Q: The target is a TusE/DsrC/DsvC family sulfur relay protein from Polaribacter, and the binder is an antibody Fv.

Target sequence: MQLTNTHWDIISWIQELYKRKKEVTIEAITKTEIVNINELFDLFSDDPILVSTKIAGLPCLNKLKKTA

Starting design: VH: EVQLVESGGGLVQPDGSLRLSCAVSGYSDENNLGTNWIRQTPGKGLEWVASVGPRGKEVYNPSVKGRITISRDGSKNTFYLQMNSLRAEDTAVYYCAKRFRDDNDRPGGVWGQGTLVTVSS VL: DIQLTQSPSSLSASVGDRVTITCRASKSIDDDDVTAVNWYQQKPGRAPKLLIYANFLLQSGVPSRFSGSGSGTDFTLTISSLQPEDFATYYCQQLDSFPPTFGQGTKVEIK

Predicted complex (target, then binder):
């Protein structure tokens, strides 16, 4: 996967969420307006939380809030 | 380069109407993240007024609900803000702001120069 | 609506000074949520310009002397070494709760 600046913005944001002990969810990402929900799935495929968290080097303990 | 030019501002009497225009150039629809109208009152601050998303969803500030409508012409080059039942507190510089994915693949935004709306007493 | 209060409302500073502007939200997000804040710069007679998005991410073309941080109810914009072009009014904007709202502004003036 070739990572773009938008990928790195999302990765930076979820690393910040992890540092603050906050859940990584689709809503937590899209409310930053870095991407909308469609763009998030385009960037990270069918399971964007799992994929983005894995790329960020974080344990994927967060489930989607009721798996969108 | 993305550019926005607002027009249509001016002096209007209370309970009057105006239609503001926002002409947009220099972007493609695949980079569109939405269009916003924001106003700035003299001596106060910035207030979000209305937005239309990339798929056409319209959202309005409750403070202007029922009096303001955002729309787009058929060419998708121009966005409008129809303002009705204008009041003194609607006096402001109105900005159109386009959100888009920029050349560096980051969320970008450009604002127009603003158009002044003055509601006389 | 979430009210954002900026501190100070105005300040005077010299070129080279470190400047910190604070933005405080009227209420916190639930423990499961995160408040996201943008920062804008506005010079007289011009439209605002986005500097920082998502609390700490720099917009394209913004100098690295600008930085942002914060969480919960308190957010900061820092200019590590003021330059002549940095004298302007700065606004924070919250995107977490509808409607999006702006702080009242902080004017940075030359001393």
């Amino acid at each position: 996967m070739q990572l773009t600046n938008t990928h790195w913005d999302i990765i930076s944001w979820i690393q910040e969420l992890y540092k603050r002990k906050k859940e990584v969810t689709i809503e937590a990402i899209t409310k930053t307006e870095i991407v909308n929900i469609n763009e998030l799935f385009d960037l990270f495929s069918d399971d964007p939380i799992l994929v983005s968290t894995k790329i960020a080097g974080l344990p994927c303990l967060n489930k989607l809030k009721k798996t969108a | 380069e993305v550019q926005l030019v607002e027009s249509g501002g001016g002096l209007v009497q209370p309970d009057g109407s105006l239609r503001l225009s926002c002409a947009v150039s220099g972007y493609s629809d695949e980079n569109n993240l939405g269009t916003n109208w924001i106003r700035q009152t003299p001596g106060k601050g910035l207030e979000w007024v209305a937005s239309v998303g990339p798929r056409g969803k319209e959202v309005y500030n409750p403070s202007v609900k029922g009096r303001i409508t955002i729309s787009r012409d058929g060419s998708k080059n121009t966005f409008y803000l129809q303002m009705n039942s204008l009041r003194a507190e609607d006096t402001a510089v109105y900005y159109c702001a386009k959100r888009f994915r920029d050349d560096n693949d980051r969320p970008g935004g450009v604002w127009g120069q603003g158009t002044l709306v003055t509601v006389s007493s | 609506d979430i009210q954002l209060t900026q501190s100070p409302s105005s300040l005077s500073a010299s070129v080279g000074d470190r400047v910190t502007i604070t933005c405080r939200a009227s209420k916190s997000i639930d423990d499961d949520d995160v408040t996201a804040v943008n920062w804008y710069q506005q010079k007289p007679g011009r439209a605002p310009k986005l500097l920082i998005y998502a609390n700490f991410l720099l917009q394209s073309g913004v100098p690295s002397r600008f930085s942002g941080s914060g969480s919960g109810t308190d957010f900061t914009l820092t200019i590590s070494s003021l330059q002549p072009e940095d004298f302007a009014t700065y606004y924070c904007q919250q995107l977490d709760s509808f409607p999006p709202t702006f702080g009242q502004g902080t004017k940075v003036e030359i001393k």

How does this design sit on the target?

A: All structures and binding effects described here are computed, not measured. Numbering is sequential along each chain; H: and L: mark the antibody's heavy and light chains, and unprefixed residues are the target's.

The light chain covers the helical face bearing D9, S12, W13 and E16, using framework residue L:Y53 and CDR-L2 residues L:A54 to L:L57. From CDR-L1, L:V34 rests against W13 and K22, and L:A36 against T32. In CDR-L3, L:L95 meets E33 and L:D96 forms a salt bridge with K31. Framework residues L:G70 and L:S71 reach R20.

The heavy chain works through CDR-H3. H:R99 and H:R101 form salt bridges with E33 and E39 respectively, while H:N104 to H:R106 engage T4, N5 and T6.

Q: What does L:L95D do in CDR-L3?

A: It is predicted to be severely damaging, so the starting design stays. The leucine lies against E33 in a target loop, whereas the mutant cannot be placed reliably on the target. A likely reason is that aspartate removes nonpolar surface and brings a negative charge up to another.

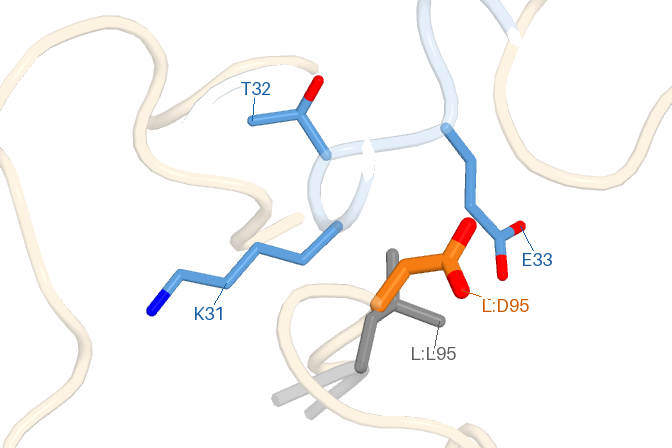
L:L95D laid onto the earlier design's pose, with the old side chain in gray, the new one in orange and target residues K31, T32 and E33 in blue. Here and below, any dashes link polar atoms that lie close in one sampled model; the text follows the consensus of the predictions, so the two can differ.

Q: And L:A36V, in CDR-L1?

A: The modelled interface improves, and this mutant becomes the current lead. Alanine contacts only T32, while valine keeps that contact and also reaches W13 and K31. Its branched side chain probably fills spare room between these helical residues without burying a polar group.

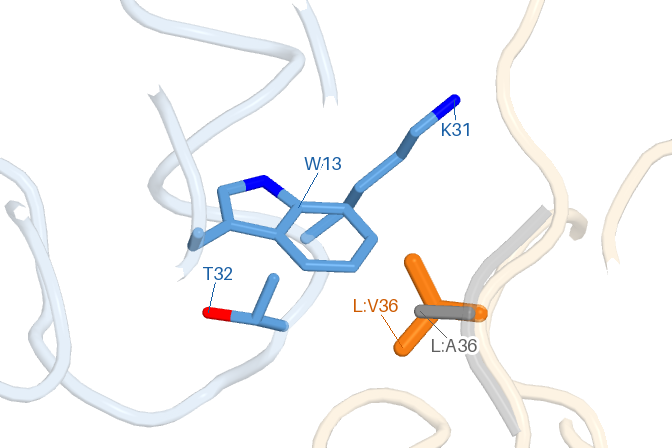
L:A36V with target residues W13, K31 and T32.

Q: How does the framework swap L:Y53H fare?

A: It is a large predicted loss. Tyrosine hydrogen-bonds to D9 and rests against D9 and I34. Histidine stays against I34 but leaves D9, bonding to the T32 backbone instead. Elsewhere, H:R106 gains contact with D9, H:P107 with I34 and L:V34 with R20, while H:D105 loses its hydrogen bonds to the T6 backbone. The shorter side chain seems unable to reach D9, and the new contacts apparently do not compensate.

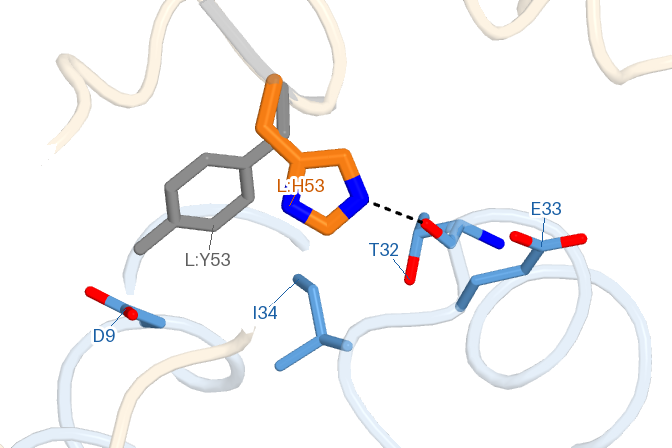
L:Y53H with target residues D9, T32, E33 and I34.

Q: What about a proline in CDR-L2, L:N55P?

A: The modelled interface deteriorates sharply. Asparagine sits against W13, and with proline no dependable arrangement of the complex emerges. Proline restricts the backbone and lacks an amide hydrogen, so it may distort the loop as well as disturb the fit against W13.

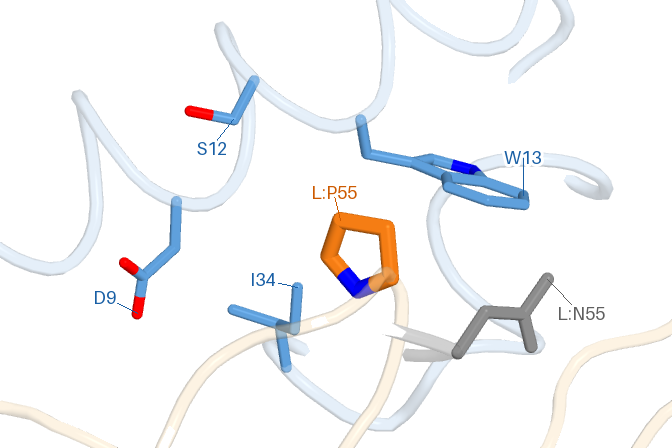
L:N55P beside D9, S12, W13 and I34 of the target.

Q: What happens next door with L:F56D?

A: That swap is predicted to be very harmful. The phenyl ring spreads across S12, W13 and E16 on the helix, but the mutant's position on the target is uncertain. Aspartate presumably cannot replace that broad, flat surface, and its charge may also be repelled by E16.

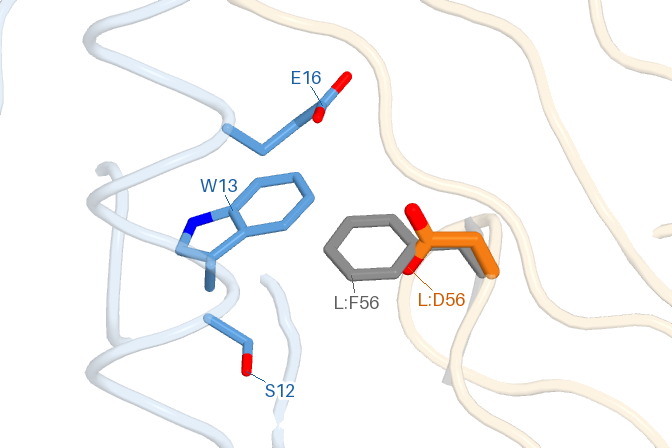
L:F56D laid onto the earlier design's pose, with target residues S12, W13 and E16.

Q: How about reversing a charge in CDR-H2 with H:R55D?

A: It is predicted to be tolerated, with essentially no change, and is not carried forward. Arginine only grazes N38, and aspartate has no consistent contact with the target. The position appears too peripheral for this reversal to matter much.

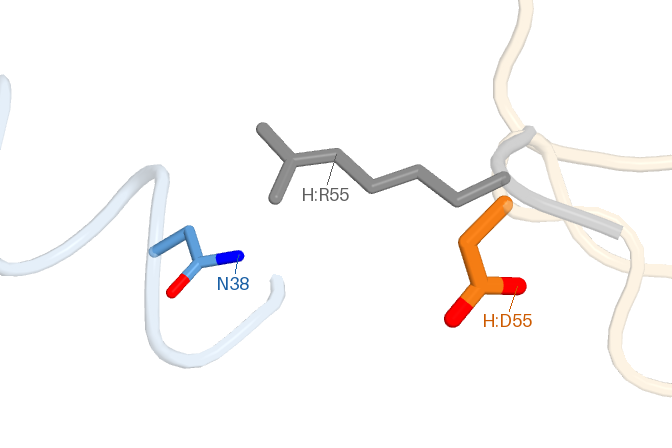
H:R55D with target residue N38.

Q: Back in CDR-L2, what comes of L:L57E?

A: A heavy predicted loss. Leucine leans on D9, and the glutamate mutant has no trustworthy placement. As at L:L95, an acid replaces a leucine beside a target acid, so repulsion and lost nonpolar contact are plausible causes.

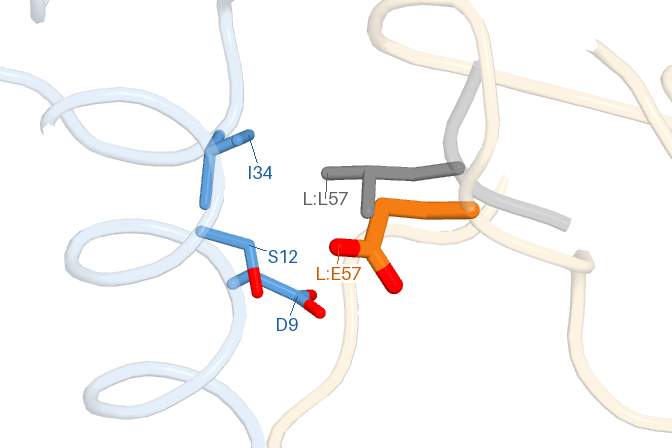
L:L57E near D9, S12 and I34 of the target.

Q: What does a larger ring do, in L:F56W?

A: It is predicted to be strongly damaging. Tryptophan still lies against W13 and E16 and now hydrogen-bonds to S12, while L:S71 loses its contact with R20. These modest changes do not readily explain so large a drop, though the extra bulk may shift the light chain.

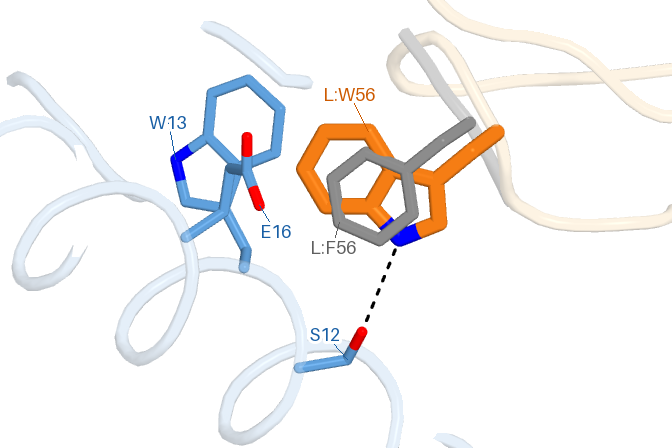
L:F56W with target residues S12, W13 and E16.

Q: And H:R101Y, in CDR-H3?

A: The modelled interface deteriorates greatly. In the current lead, this arginine forms a salt bridge with E39 and a hydrogen bond to the I34 backbone. With tyrosine, the way the proteins meet is left unresolved. Losing the positive charge probably matters, and a rigid ring may fit poorly where a flexible chain lay.

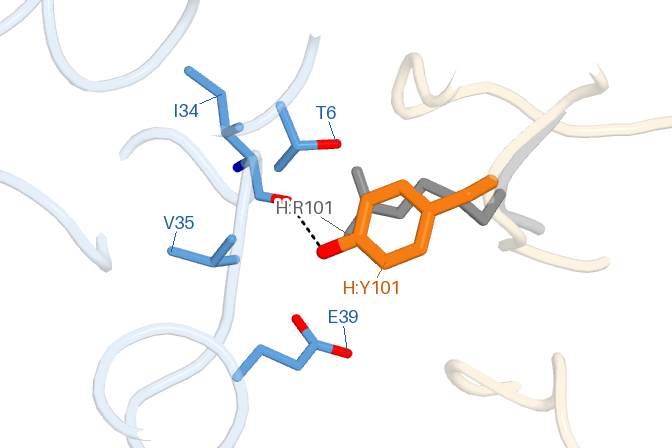
H:R101Y with target residues T6, I34, V35 and E39.

Q: What is the result of H:P107N, in the same loop?

A: It is predicted to be harmful, though less drastically. Proline brushes D9, E33 and I34, and asparagine brushes only E33 and I34. The clearer changes are nearby, where hydrogen bonds disappear between H:R101 and the I34 backbone, the H:N104 backbone and N5, and the H:D105 side chain and the T6 backbone. This suggests that proline holds CDR-H3 in shape for its neighbours.

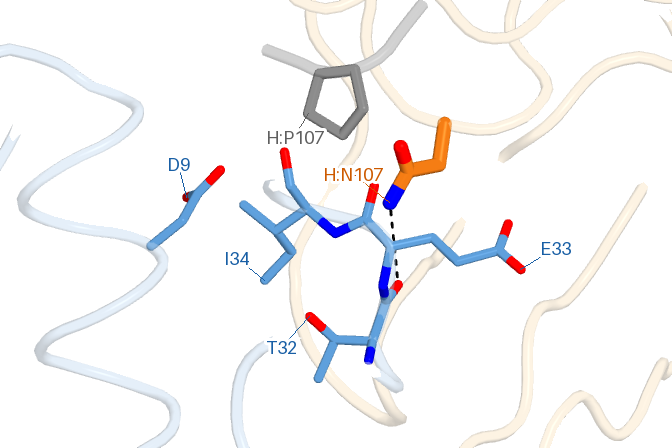
H:P107N beside D9, T32, E33 and I34 of the target.

Q: How does L:F56Y compare with the current lead?

A: It is a large predicted loss. Tyrosine adds just a hydroxyl to the ring that covers S12, W13 and E16, yet no reliable binding geometry results. The hydroxyl may lack room or a partner, but there are no mutant contacts to confirm that.

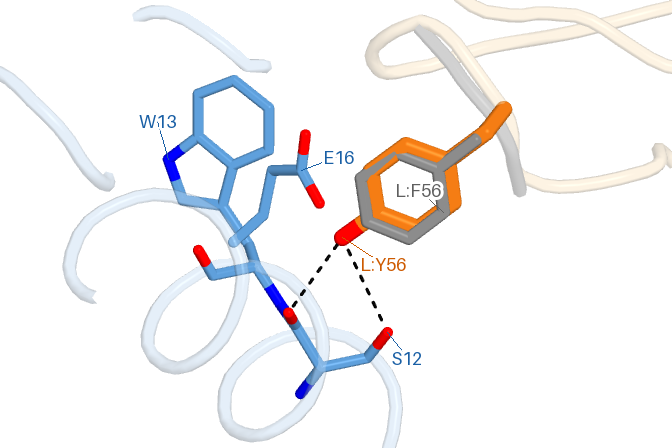
L:F56Y with target residues S12, W13 and E16.

Q: What about glutamate in CDR-L3, L:L95E?

A: It is predicted to be highly damaging. In place of leucine's contact with E33, the whole docking becomes uncertain. Glutamate is longer than aspartate but fares similarly, which points to their shared charge or the loss of leucine's nonpolar surface more than to length.

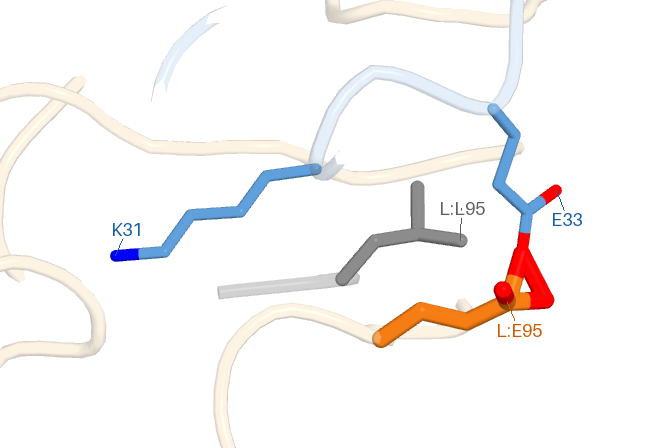
L:L95E with target residues K31 and E33.

Q: What does L:N55R bring to CDR-L2?

A: A steep predicted loss. Arginine gives up asparagine's contact with W13 and forms a salt bridge with E16, but also comes close to the positive R20. Meanwhile, R20 loses contact with L:S71 and gains it with L:V34. Together with the proline result, this suggests that asparagine's compact fit against W13 is worth more than a salt bridge made beside a like charge.

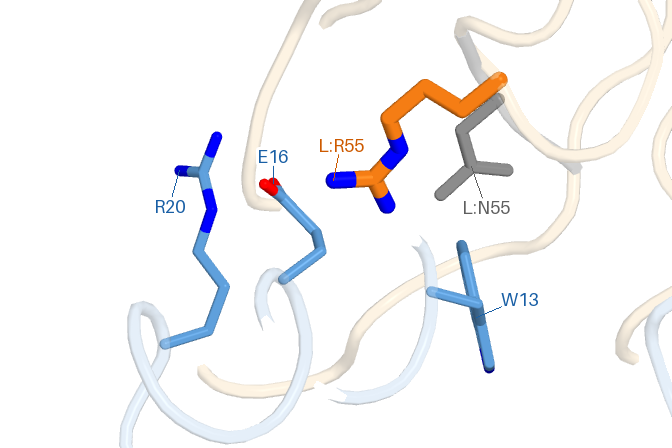
L:N55R near W13, E16 and R20 of the target.

Q: How does H:R101N turn out in CDR-H3?

A: The modelled interface deteriorates, though less than with tyrosine. Asparagine only skims E39, lacking both the salt bridge and the bond to the I34 backbone, and H:D105 loses its side-chain hydrogen bonds to T4 and T6. Both mutants here argue for arginine's reach and charge, with the smaller replacement perhaps easier to accommodate.

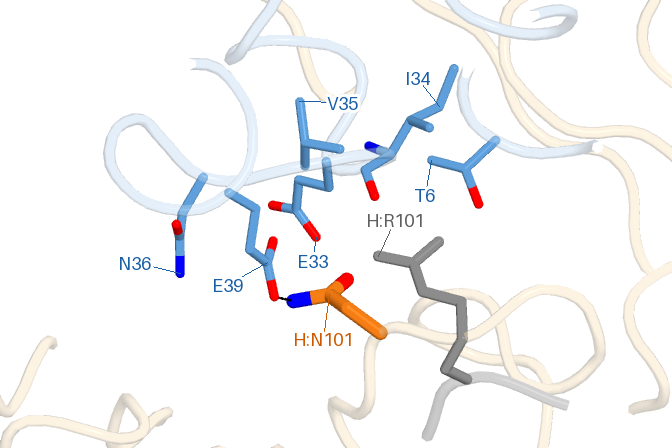
H:R101N with target residues T6, E33, I34, V35, N36 and E39.

Q: And L:P100R, in CDR-L3?

A: It is predicted to be advantageous, and joins L:A36V in the current lead. Proline makes no lasting contact with the target, whereas arginine reaches E33 and forms a salt bridge. The gain probably comes from giving this loop glutamate a positive partner on the light chain, in addition to H:R99.

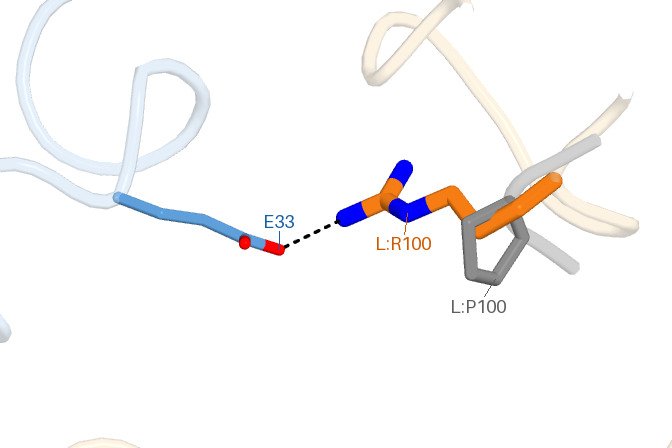
L:P100R with target residue E33.

Q: On that background, what does L:F56N do in CDR-L2?

A: It is predicted to be severely harmful, so the current lead stands. The ring covering S12, W13 and E16 is gone, and the mutant cannot be positioned with any certainty. Since asparagine is neutral, charge alone is unlikely to explain the aspartate result. The site seems to need phenylalanine's particular size and nonpolar shape.

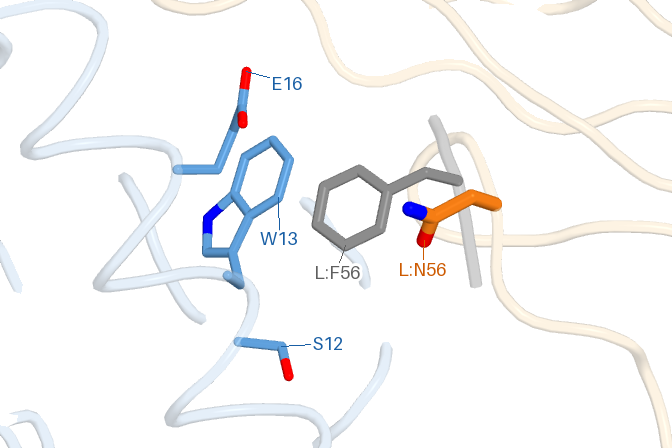
L:F56N with target residues S12, W13 and E16.

Q: Which design is best overall?

A: The one carrying L:A36V/L:P100R, a large predicted gain over the start. Confidence in its modelled interface is moderate.

Final design: VH: EVQLVESGGGLVQPDGSLRLSCAVSGYSDENNLGTNWIRQTPGKGLEWVASVGPRGKEVYNPSVKGRITISRDGSKNTFYLQMNSLRAEDTAVYYCAKRFRDDNDRPGGVWGQGTLVTVSS VL: DIQLTQSPSSLSASVGDRVTITCRASKSIDDDDVTVVNWYQQKPGRAPKLLIYANFLLQSGVPSRFSGSGSGTDFTLTISSLQPEDFATYYCQQLDSFPRTFGQGTKVEIK

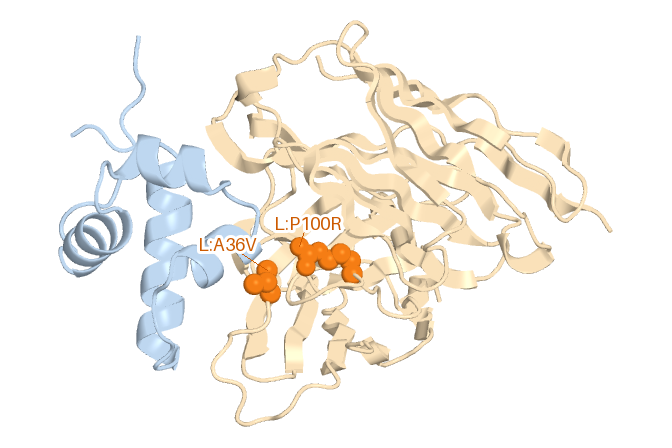
The whole final complex, with the target in pale blue, the binder in pale orange and the side chains changed by L:A36V/L:P100R as orange spheres.

Q: What does this target want from a binder?

A: Around W13, the predictions favor closely fitted, uncharged side chains: the small, branched L:V36, the compact L:N55 and the plain aromatic ring of L:F56. Beside D9, they favor the long, hydrogen-bonding L:Y53 and the nonpolar L:L57. At E33 and E39 they favor long positive side chains, with H:R99 and L:R100 pairing with E33 and H:R101 with E39, while L:L95 supplies nonpolar contact at E33. Binder acids have a place where the partner suits them, as with L:D96 at K31 and H:D105 at T4 and T6. H:P107 appears worth keeping for loop shape, whereas peripheral H:R55 accepts a charge reversal.

The predictions disfavor acids in place of the leucines facing D9 and E33, histidine at L:Y53, proline or arginine at L:N55, and neutral replacements for H:R101. At L:F56 they disfavor both small polar residues and the close aromatic relatives, tyrosine and tryptophan.